Nanobody substitutions against a bacterial SnoaL-like domain-containing protein

Target sequence: MSAAETRRAMERWYDDMWSKKAFELVPEIAGPVYTRHEPNGTRAITAEEYRDQLLQFGPNLDVQELTYRLVVEDDMVTAIGRWKLNGAVQHWVQAFRVQNGKLVETWLSGIASDCEW

Starting nanobody, the binder, numbered sequentially along its chain: QVQLVESGGGLVQAGGSLRLSCAASRSMSVFYIVGWYRQAPGKQRELVADITNRGSVNYADSVKGRFTIARDNAKNTAYLQMNSLKPEDTAVYYCNAEFYAFTIIDLWGQGTQVTVSS

The predicted pose of the binder on its target:
């Protein structure tokens, strides 16, 4: 799988899905299983389940000023990002695995929240 | 919009019991951790207890053995059973739930007053 395909999937994820809160796009970009390694543990959920979770909480989310850089190697991509969520600036690092043009796995990790990238 | 609503607070004599409830207006199962915090006048908010979506529990030392946290995802409710209450437990108790998107999304209830009289 090419680095260009990987970048395209991530651009859809951030530019189309997250920046516009177009959560209906989740199953087009991720899945069919989208494994999430979160600080409190790992959960394997379907892209449709994740979409439904995001749709439930969408009205609680004010997403602004999302910018990111991507570092891509083979089927892995790391995003170094920044957004303003509900009025607060946050900086983060998140890694993803991409297979067959879709996001199938992610690792959530953080950088100190009071820094700039 | 998802909301958390606490209930079950009130005035109770020392040694008594109360059960706090935190009802979510939508599915509780999406929250990877649900917990209770309290804040007494002039003090910082402190963790009392939390429970993960897998059932792991954590208690502050000051309440261990007296308080029990549980969650019932089918009823979209989390509970804090408070036994052997002491005047030091007097505080506003807040429900907190955390959902992962990119990062942690915190939701907080409005709080419920617990007052323990001597």
């Amino acid at each position: 799988m090419s680095a260009a395909e990987t970048r395209r999937a991530m651009e859809r994820w951030y530019d189309d899905m997250w920046s516009k809160k177009a959560f209906e796009l989740v199953p087009e970009i991720a899945g069919p299983v989208y494994t999430r390694h979160e600080p409190n543990g790992t959960r394997a959920i379907t892209a449709e389940e994740y979409r439904d979770q995001l749709l439930q909480f969408g009205p609680n989310l004010d997403v602004q000023e999302l910018t990111y850089r991507l570092v891509v190697e083979d089927d892995m991509v790391t995003a170094i990002g920044r957004w303003k969520l509900n009025g607060a600036v946050q900086h983060w690092v998140q890694a993803f695995r991409v297979q067959n043009g879709k996001l199938v796995e992610t690792w959530l990790s953080g950088i100190a929240s009071d820094c700039e990238w | 919009q998802v909301q958390l609503v606490e209930s079950g607070g009130g005035l109770v004599q020392a040694g008594g019991s109360l059960r706090l409830s935190c009802a979510a207006s939508r599915s509780m199962s999406v929250f990877y951790i649900v917990g209770w915090y309290r804040q007494a006048p002039g003090k910082q908010r402190e963790l009392v207890a939390d429970i993960t979506n897998r059932g792991s529990v954590n208690y502050a030392d000051s309440v261990k053995g007296r308080f029990t946290i549980a969650r019932d995802n089918a009823k979209n409710t989390a509970y804090l059973q408070m036994n052997s209450l002491k005047p030091e437990d007097t505080a506003v108790y807040y429900c907190n739930a955390e959902f992962y998107a990119f990062t942690i999304i915190d939701l907080w209830g409005q709080g419920t007053q617990v007052t323990v009289s001597s």

All structures and binding outcomes here are computed predictions, not measurements.

1. Does predicted binding hold up under A101Y, in the binder's CDR3? Result: No, it weakens. Tyrosine replaces a methyl group with a large ring and a hydroxyl, but neither version settles into a reliable pose, so contacts cannot explain the decline. The starting design remains the current lead.

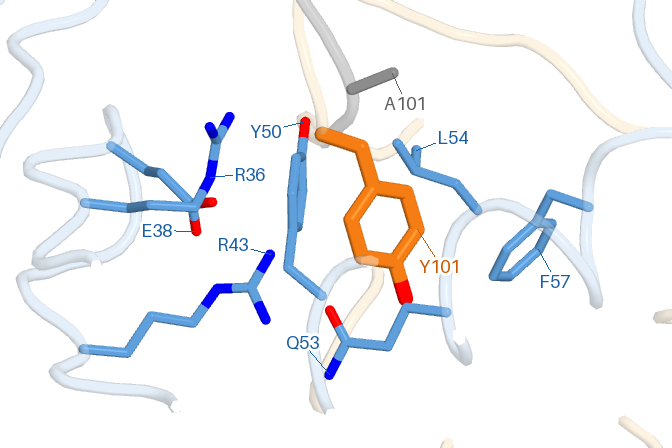
A101Y near target Arg36, Tyr50 and Phe57, with the old side chain in gray, the new one in orange and target residues in blue. Each close-up shows one of several predicted models, with close polar atoms joined by dashes; the text follows the consensus of the predictions, so the two can differ.

2. What's the predicted effect of T52N, in CDR2? Result: Neutral. A small, branched side chain with a hydroxyl gives way to an amide. The binder's placement is uncertain both before and after, so we learn little about what this position faces. The substitution is set aside.

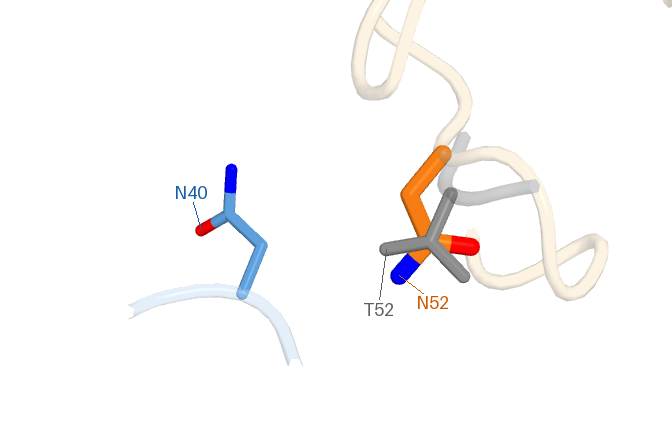
T52N shown with target Asn40.

3. If the binder carried A101F, would its predicted binding get stronger? Result: No, it would stay about the same. This candidate does acquire a credible pose, which the alanine version lacks. The new CDR3 ring lies against target Trp18, Gln53, Leu54, Phe57 and Leu61, while its backbone hydrogen-bonds to Arg36 and Tyr50. Such largely nonpolar surroundings might explain why phenylalanine fares better than tyrosine, with its hydroxyl. Still, it brings no overall gain, and Ala101 stays.

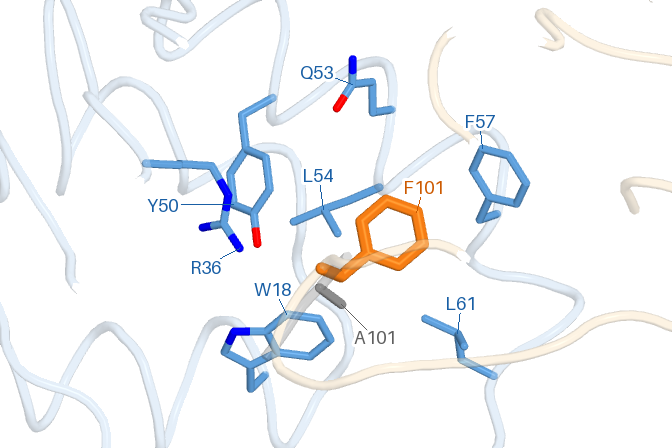
A101F among target Trp18, Gln53, Leu54, Phe57 and Leu61.

4. Does predicted binding survive Y32N, in CDR1, intact? Result: Yes, and it improves. Where the tyrosine version has no dependable placement, Asn32 hydrogen-bonds to target Glu38 and makes a backbone hydrogen bond with Asn40. A compact amide can donate a hydrogen bond to a carboxylate, and it plausibly suits this polar edge better than a bulky ring. This candidate becomes the current lead.

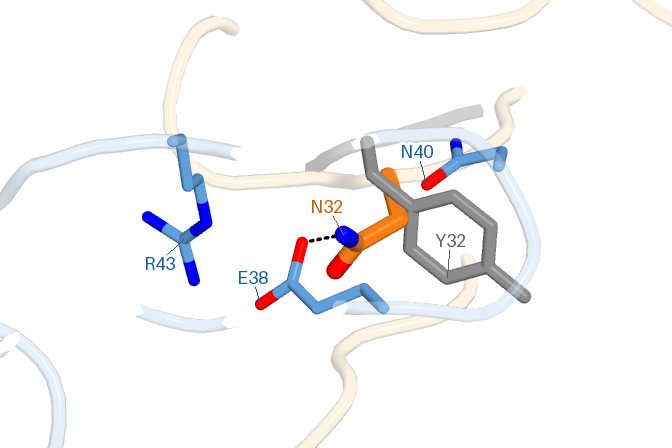
Y32N beside target Glu38, Asn40 and Arg43.

5. What does F102I, in CDR3, do to predicted binding? Result: Positive. Phe102 rests against target Trp18, Trp83 and Trp92. Isoleucine keeps those partners and adds Tyr14, while binder Ile104 comes into contact with target Pro39. A smaller, branched hydrocarbon may nestle among the target's aromatic rings more comfortably than another rigid ring can. F102I joins Y32N in the current lead.

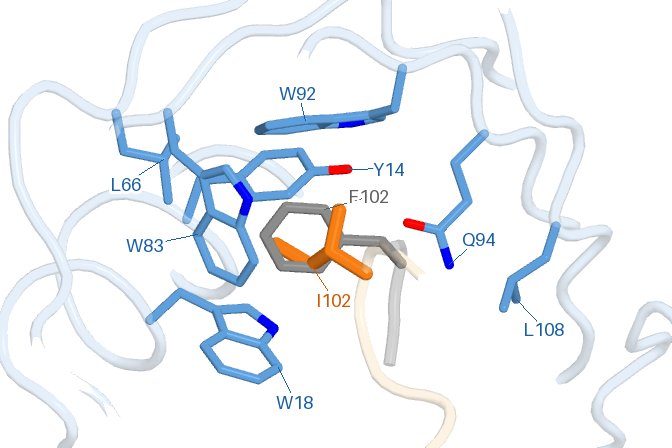
F102I among target Tyr14, Trp18, Trp83 and Trp92.

6. Would the binder be expected to hold more tightly with Y100D, in CDR3? Result: No, binding would stay about the same. Tyr100 lies along target Glu38, Pro39 and Asn40 and makes a backbone hydrogen bond with Arg36. Aspartate keeps that bond and the Glu38 contact, but gives up the rest and puts a negative charge near the glutamate. Binder Asn32 also loses its backbone bond with Asn40. That these changes cost so little suggests the main chain matters more here than the ring. Tyr100 is retained.

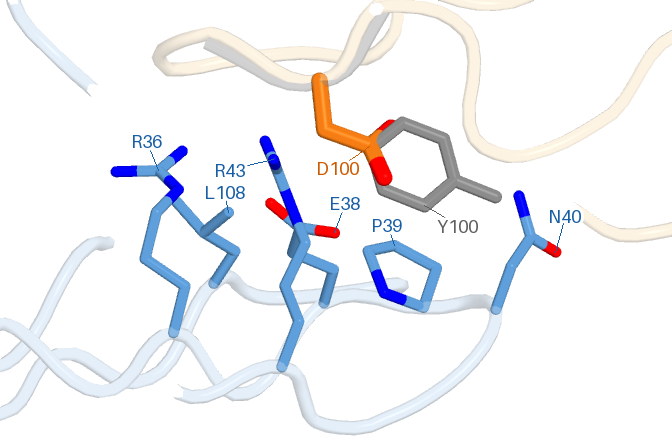
Y100D near target Arg36, Glu38, Pro39 and Asn40.

7. Does modelled binding come through R26V, in CDR1, intact? Result: Yes, intact, with no gain. Arg26 leans against target Gln56, which the shorter valine only grazes, while binder Val2 picks up a contact with target Asn60. Neither arginine's reach nor its charge seems essential at this spot. The current lead keeps Arg26.

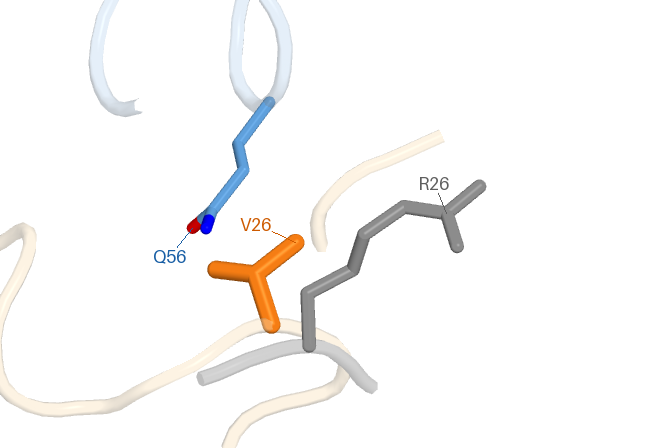
R26V next to target Gln56.

8. What's the computed effect of I105V, in CDR3? Result: Positive. Both side chains touch target Phe57, Leu61 and Leu85, so the contacts alone do not explain the improvement. Valine preserves isoleucine's branching and hydrophobic character with one carbon fewer, and may simply fit this nonpolar patch with less crowding. I105V is carried into the current lead.

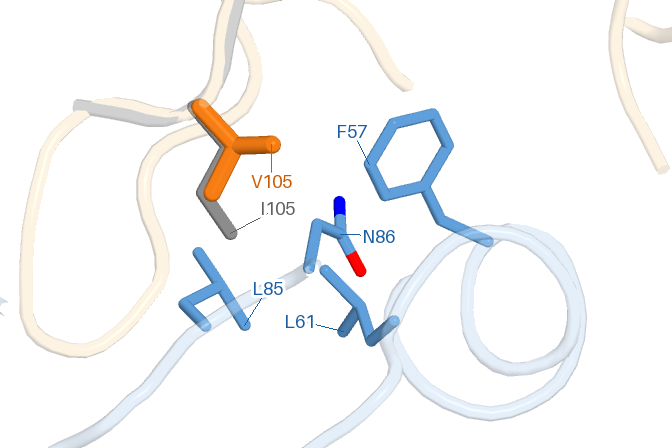
I105V against target Phe57, Leu61 and Leu85.

9. If the binder carried N32S, in CDR1, would predicted binding strengthen? Result: No, it would weaken instead. Serine loses the hydrogen bonds to target Glu38 and Asn40 and merely brushes the latter. Elsewhere, binder Phe99, Tyr100 and Ile104 lose touch with target Gln53, Asn40 and Pro39, respectively. Binder Val30 and Leu107 do reach target Phe57, and binder Thr103 bonds to target Trp83, without making up the difference. Polarity alone seems insufficient: serine is probably too short and tyrosine too large for the job asparagine does. Asn32 stays.

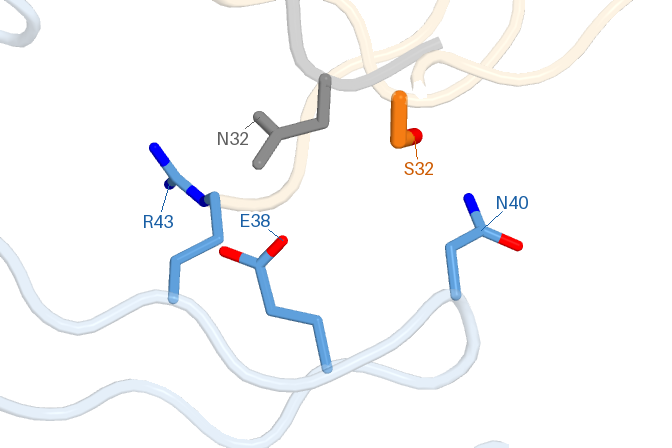
N32S with target Glu38, Asn40 and Arg43.

10. Does predicted binding withstand Y100R, in CDR3? Result: No, it weakens. We might expect arginine to pair with target Glu38, yet no salt bridge appears. It still touches Glu38, Pro39 and Leu108, but loses the Asn40 contact and the backbone hydrogen bonds that Tyr100 makes with Arg36 and Tyr50. Binder Ile104 also leaves target Pro39, although binder Leu107 meets target Phe57. Since aspartate keeps a backbone bond and is tolerated, disturbed main-chain anchoring is a plausible cause. The substitution is dropped.

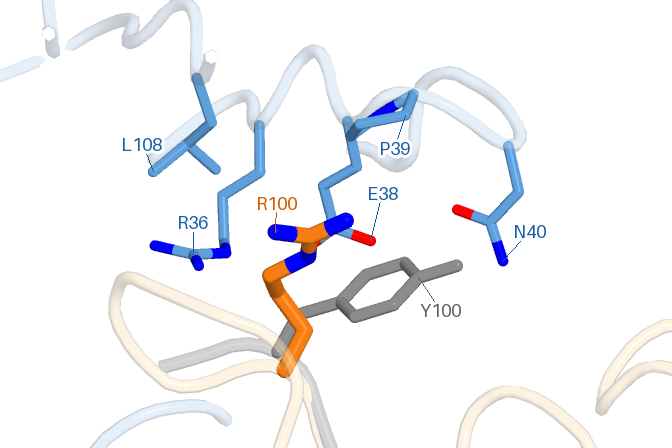
Y100R near target Arg36, Glu38, Pro39 and Leu108.

11. How does I102L, in CDR3, affect expected binding? Result: Negative. Leucine meets the same target residues as isoleucine: Tyr14, Trp18, Trp83 and Trp92. The differences lie elsewhere, as binder Ile104 parts from target Pro39 and binder Val105 from target Phe57, which binder Val30 and Leu107 now touch. Isoleucine branches right next to the backbone, unlike leucine or phenylalanine, and that shape may seat the whole loop better. Ile102 remains in the current lead.

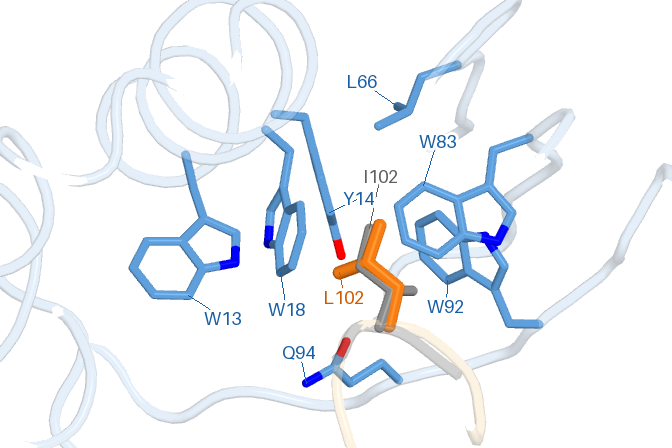
I102L surrounded by target Tyr14, Trp18, Trp83 and Trp92.

12. With F99P in CDR3, would the binder's predicted grip get stronger? Result: No, it would weaken sharply. Phe99 covers target Gln53, Leu54 and Phe57, a stretch of helix, whereas the proline candidate has no trustworthy pose at all. Proline removes the broad aromatic surface, restricts the backbone and lacks an amide hydrogen. Any of these could unsettle the loop, and this candidate cannot tell them apart. Phe99 is kept.

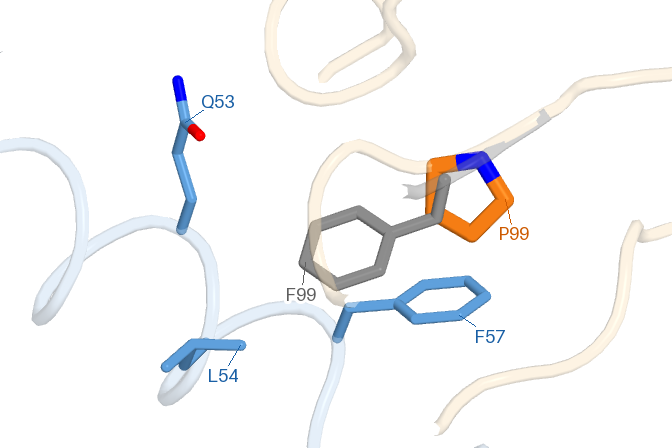
F99P laid onto the earlier design's pose, with target Gln53, Leu54 and Phe57.

13. Does computed binding survive F99L, at the same position, intact? Result: No, it weakens greatly. Leucine still reaches target Gln53 and Phe57 but misses Leu54. Binder Val105 also loses target Phe57, while binder Leu107 gains it. Because leucine is hydrophobic and imposes none of proline's backbone constraints, the two substitutions together suggest that the size and flat face of the phenyl ring are what matter. The current lead is unchanged.

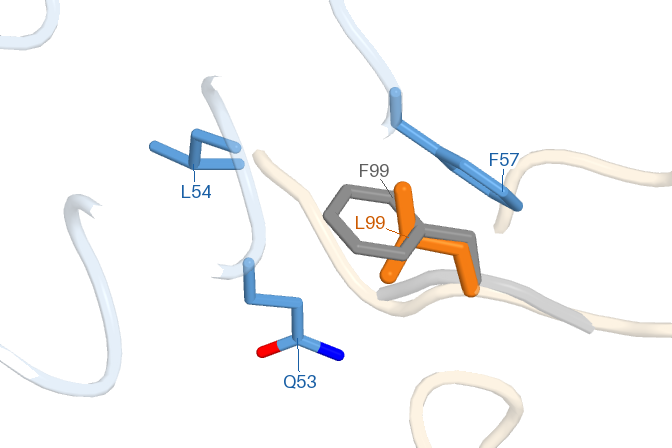
F99L beside target Gln53, Leu54 and Phe57.

14. What's the effect of V30I, in CDR1, on predicted binding? Result: Positive. Val30 sits against target Gln53 and Gln56. Isoleucine keeps both and extends to Phe57, so its extra carbon probably buries more of this helix's nonpolar surface. Notice that the same exchange helps in the opposite direction at binder position 105: the preferred size depends on the local space. V30I enters the current lead.

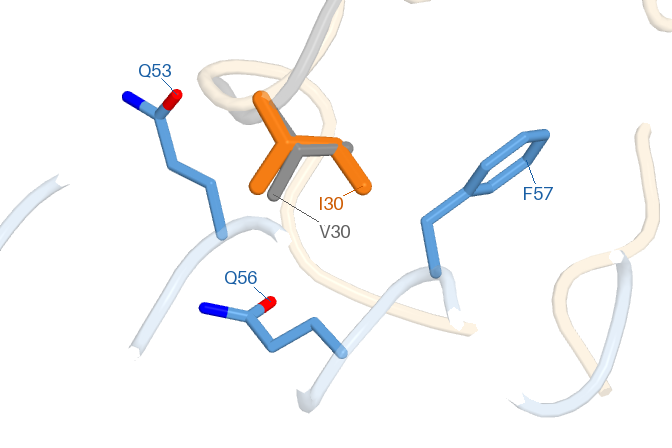
V30I against target Gln53, Gln56 and Phe57.

15. If the binder carried F31Y, in CDR1, would modelled binding get stronger? Result: No, it would get weaker. Either ring contacts target Phe57, and the added hydroxyl finds no hydrogen-bond partner on the target. Meanwhile binder Gln1, in the framework, loses contact with target Pro59. The hydroxyl may be costly to bury or may nudge the binder's N-terminus, though the contacts do not settle which. Phe31 stays.

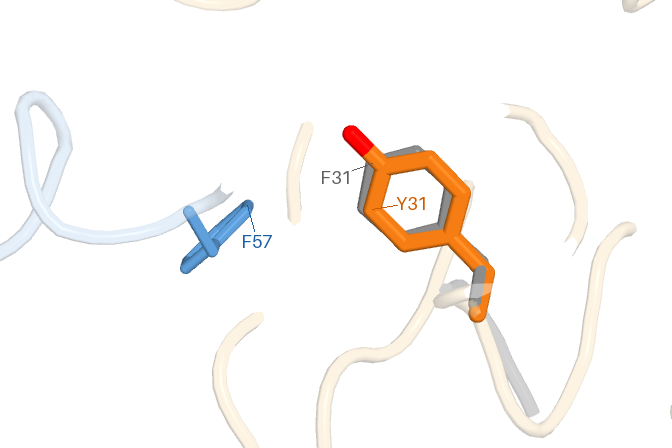
F31Y next to target Phe57.

16. Is predicted binding preserved with Y100N, in CDR3? Result: Yes, it is about the same. Asparagine gives up tyrosine's Pro39 contact and backbone bond with Arg36 on the target. It keeps hydrogen bonds to Asn40 and, through its backbone, Tyr50, and adds one to Glu38. Binder Asn32 now also bonds to target Arg43, and binder Glu98 to target Asn40. New polar links seem to offset what is lost and no more, perhaps because such groups already bond well to water. As with aspartate, some backbone anchoring persists. The current lead retains Tyr100.

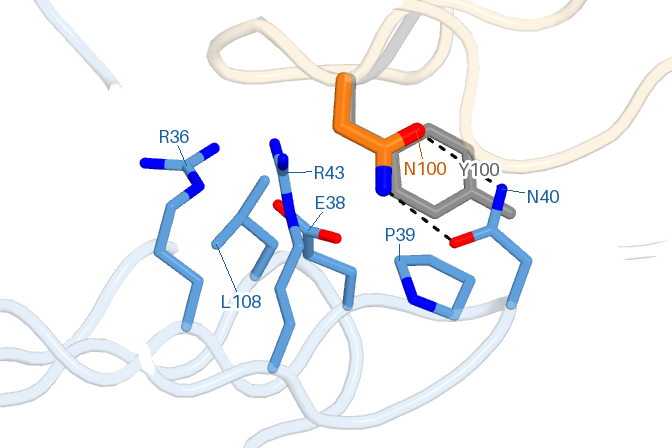
Y100N near target Arg36, Glu38, Asn40 and Arg43.

17. What is I104T, in CDR3, predicted to do to binding? Result: Neutral. Ile104 rests on target Pro39, while the smaller, more polar threonine only skims Pro39 and Gln90. The hydrophobic contact therefore seems to contribute little by itself. Its loss in several weaker candidates may signal a shifted loop more than it causes the weakening. Ile104 is left in place.

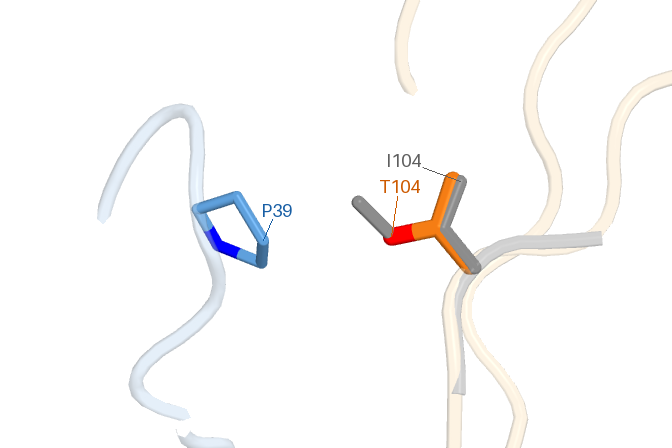
I104T beside target Pro39.

18. Would I33A, in CDR1, make predicted binding stronger? Result: No, it would stay about the same. Ile33 makes only glancing contact with target Asn40, and alanine has no lasting contact with the target. Trimming a side chain that buries so little against its partner plausibly costs little, even right next to the sensitive binder Asn32. The substitution is not adopted.

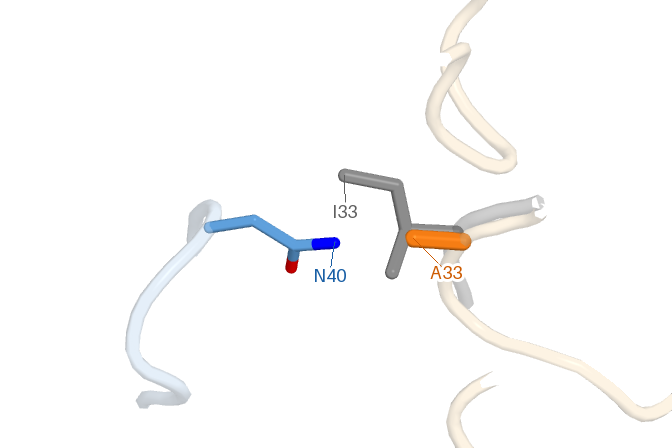
I33A shown with target Asn40.

The best design overall carries V30I, Y32N, F102I and I105V. It has a confidently modelled interface and is predicted to bind far better than the starting nanobody.

Its sequence: QVQLVESGGGLVQAGGSLRLSCAASRSMSIFNIVGWYRQAPGKQRELVADITNRGSVNYADSVKGRFTIARDNAKNTAYLQMNSLKPEDTAVYYCNAEFYAITIVDLWGQGTQVTVSS

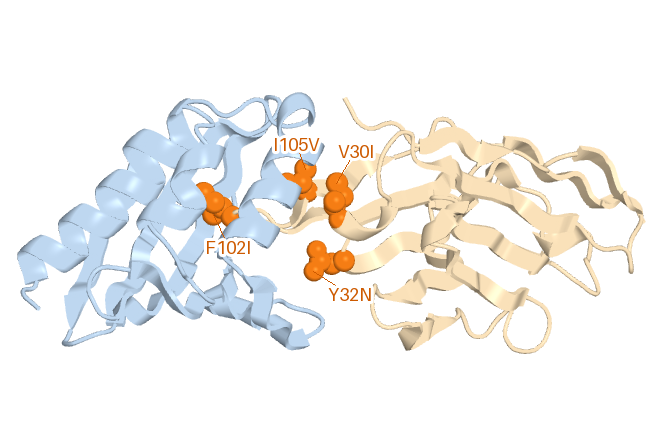
The whole final complex, with the target in pale blue, the binder in pale orange and the side chains that differ from the start as orange spheres.

What, then, does this target want from a binder? The predictions favor closely fitted hydrophobic side chains, mostly from CDR3 and CDR1. Binder position 99 calls for phenylalanine against target Gln53, Leu54 and Phe57. Around that same Phe57, the preferred binder residues are isoleucine at 30, phenylalanine at 31 and valine at 105, which also meets target Leu61 and Leu85. In the aromatic cluster of target Tyr14, Trp18, Trp83 and Trp92, isoleucine at binder position 102 outdoes both phenylalanine and leucine.

Along the polar edge, the predictions favor asparagine at binder position 32, bonded to target Glu38 and Asn40, and backbone hydrogen bonds from binder positions 100 and 101 to target Arg36 or Tyr50. Position 100 accepts tyrosine, asparagine or aspartate, and alanine suffices at 101. Binder positions 26, 33 and 104 tolerate the smaller residues tried.

On the binder, the predictions argue most strongly against leucine or proline at 99. They also disfavor tyrosine at 31, tyrosine or serine at 32, arginine at 100 and, on the starting design at least, tyrosine at 101. Above all, they favor matching each side chain's shape to its site over simply adding bulk or charge.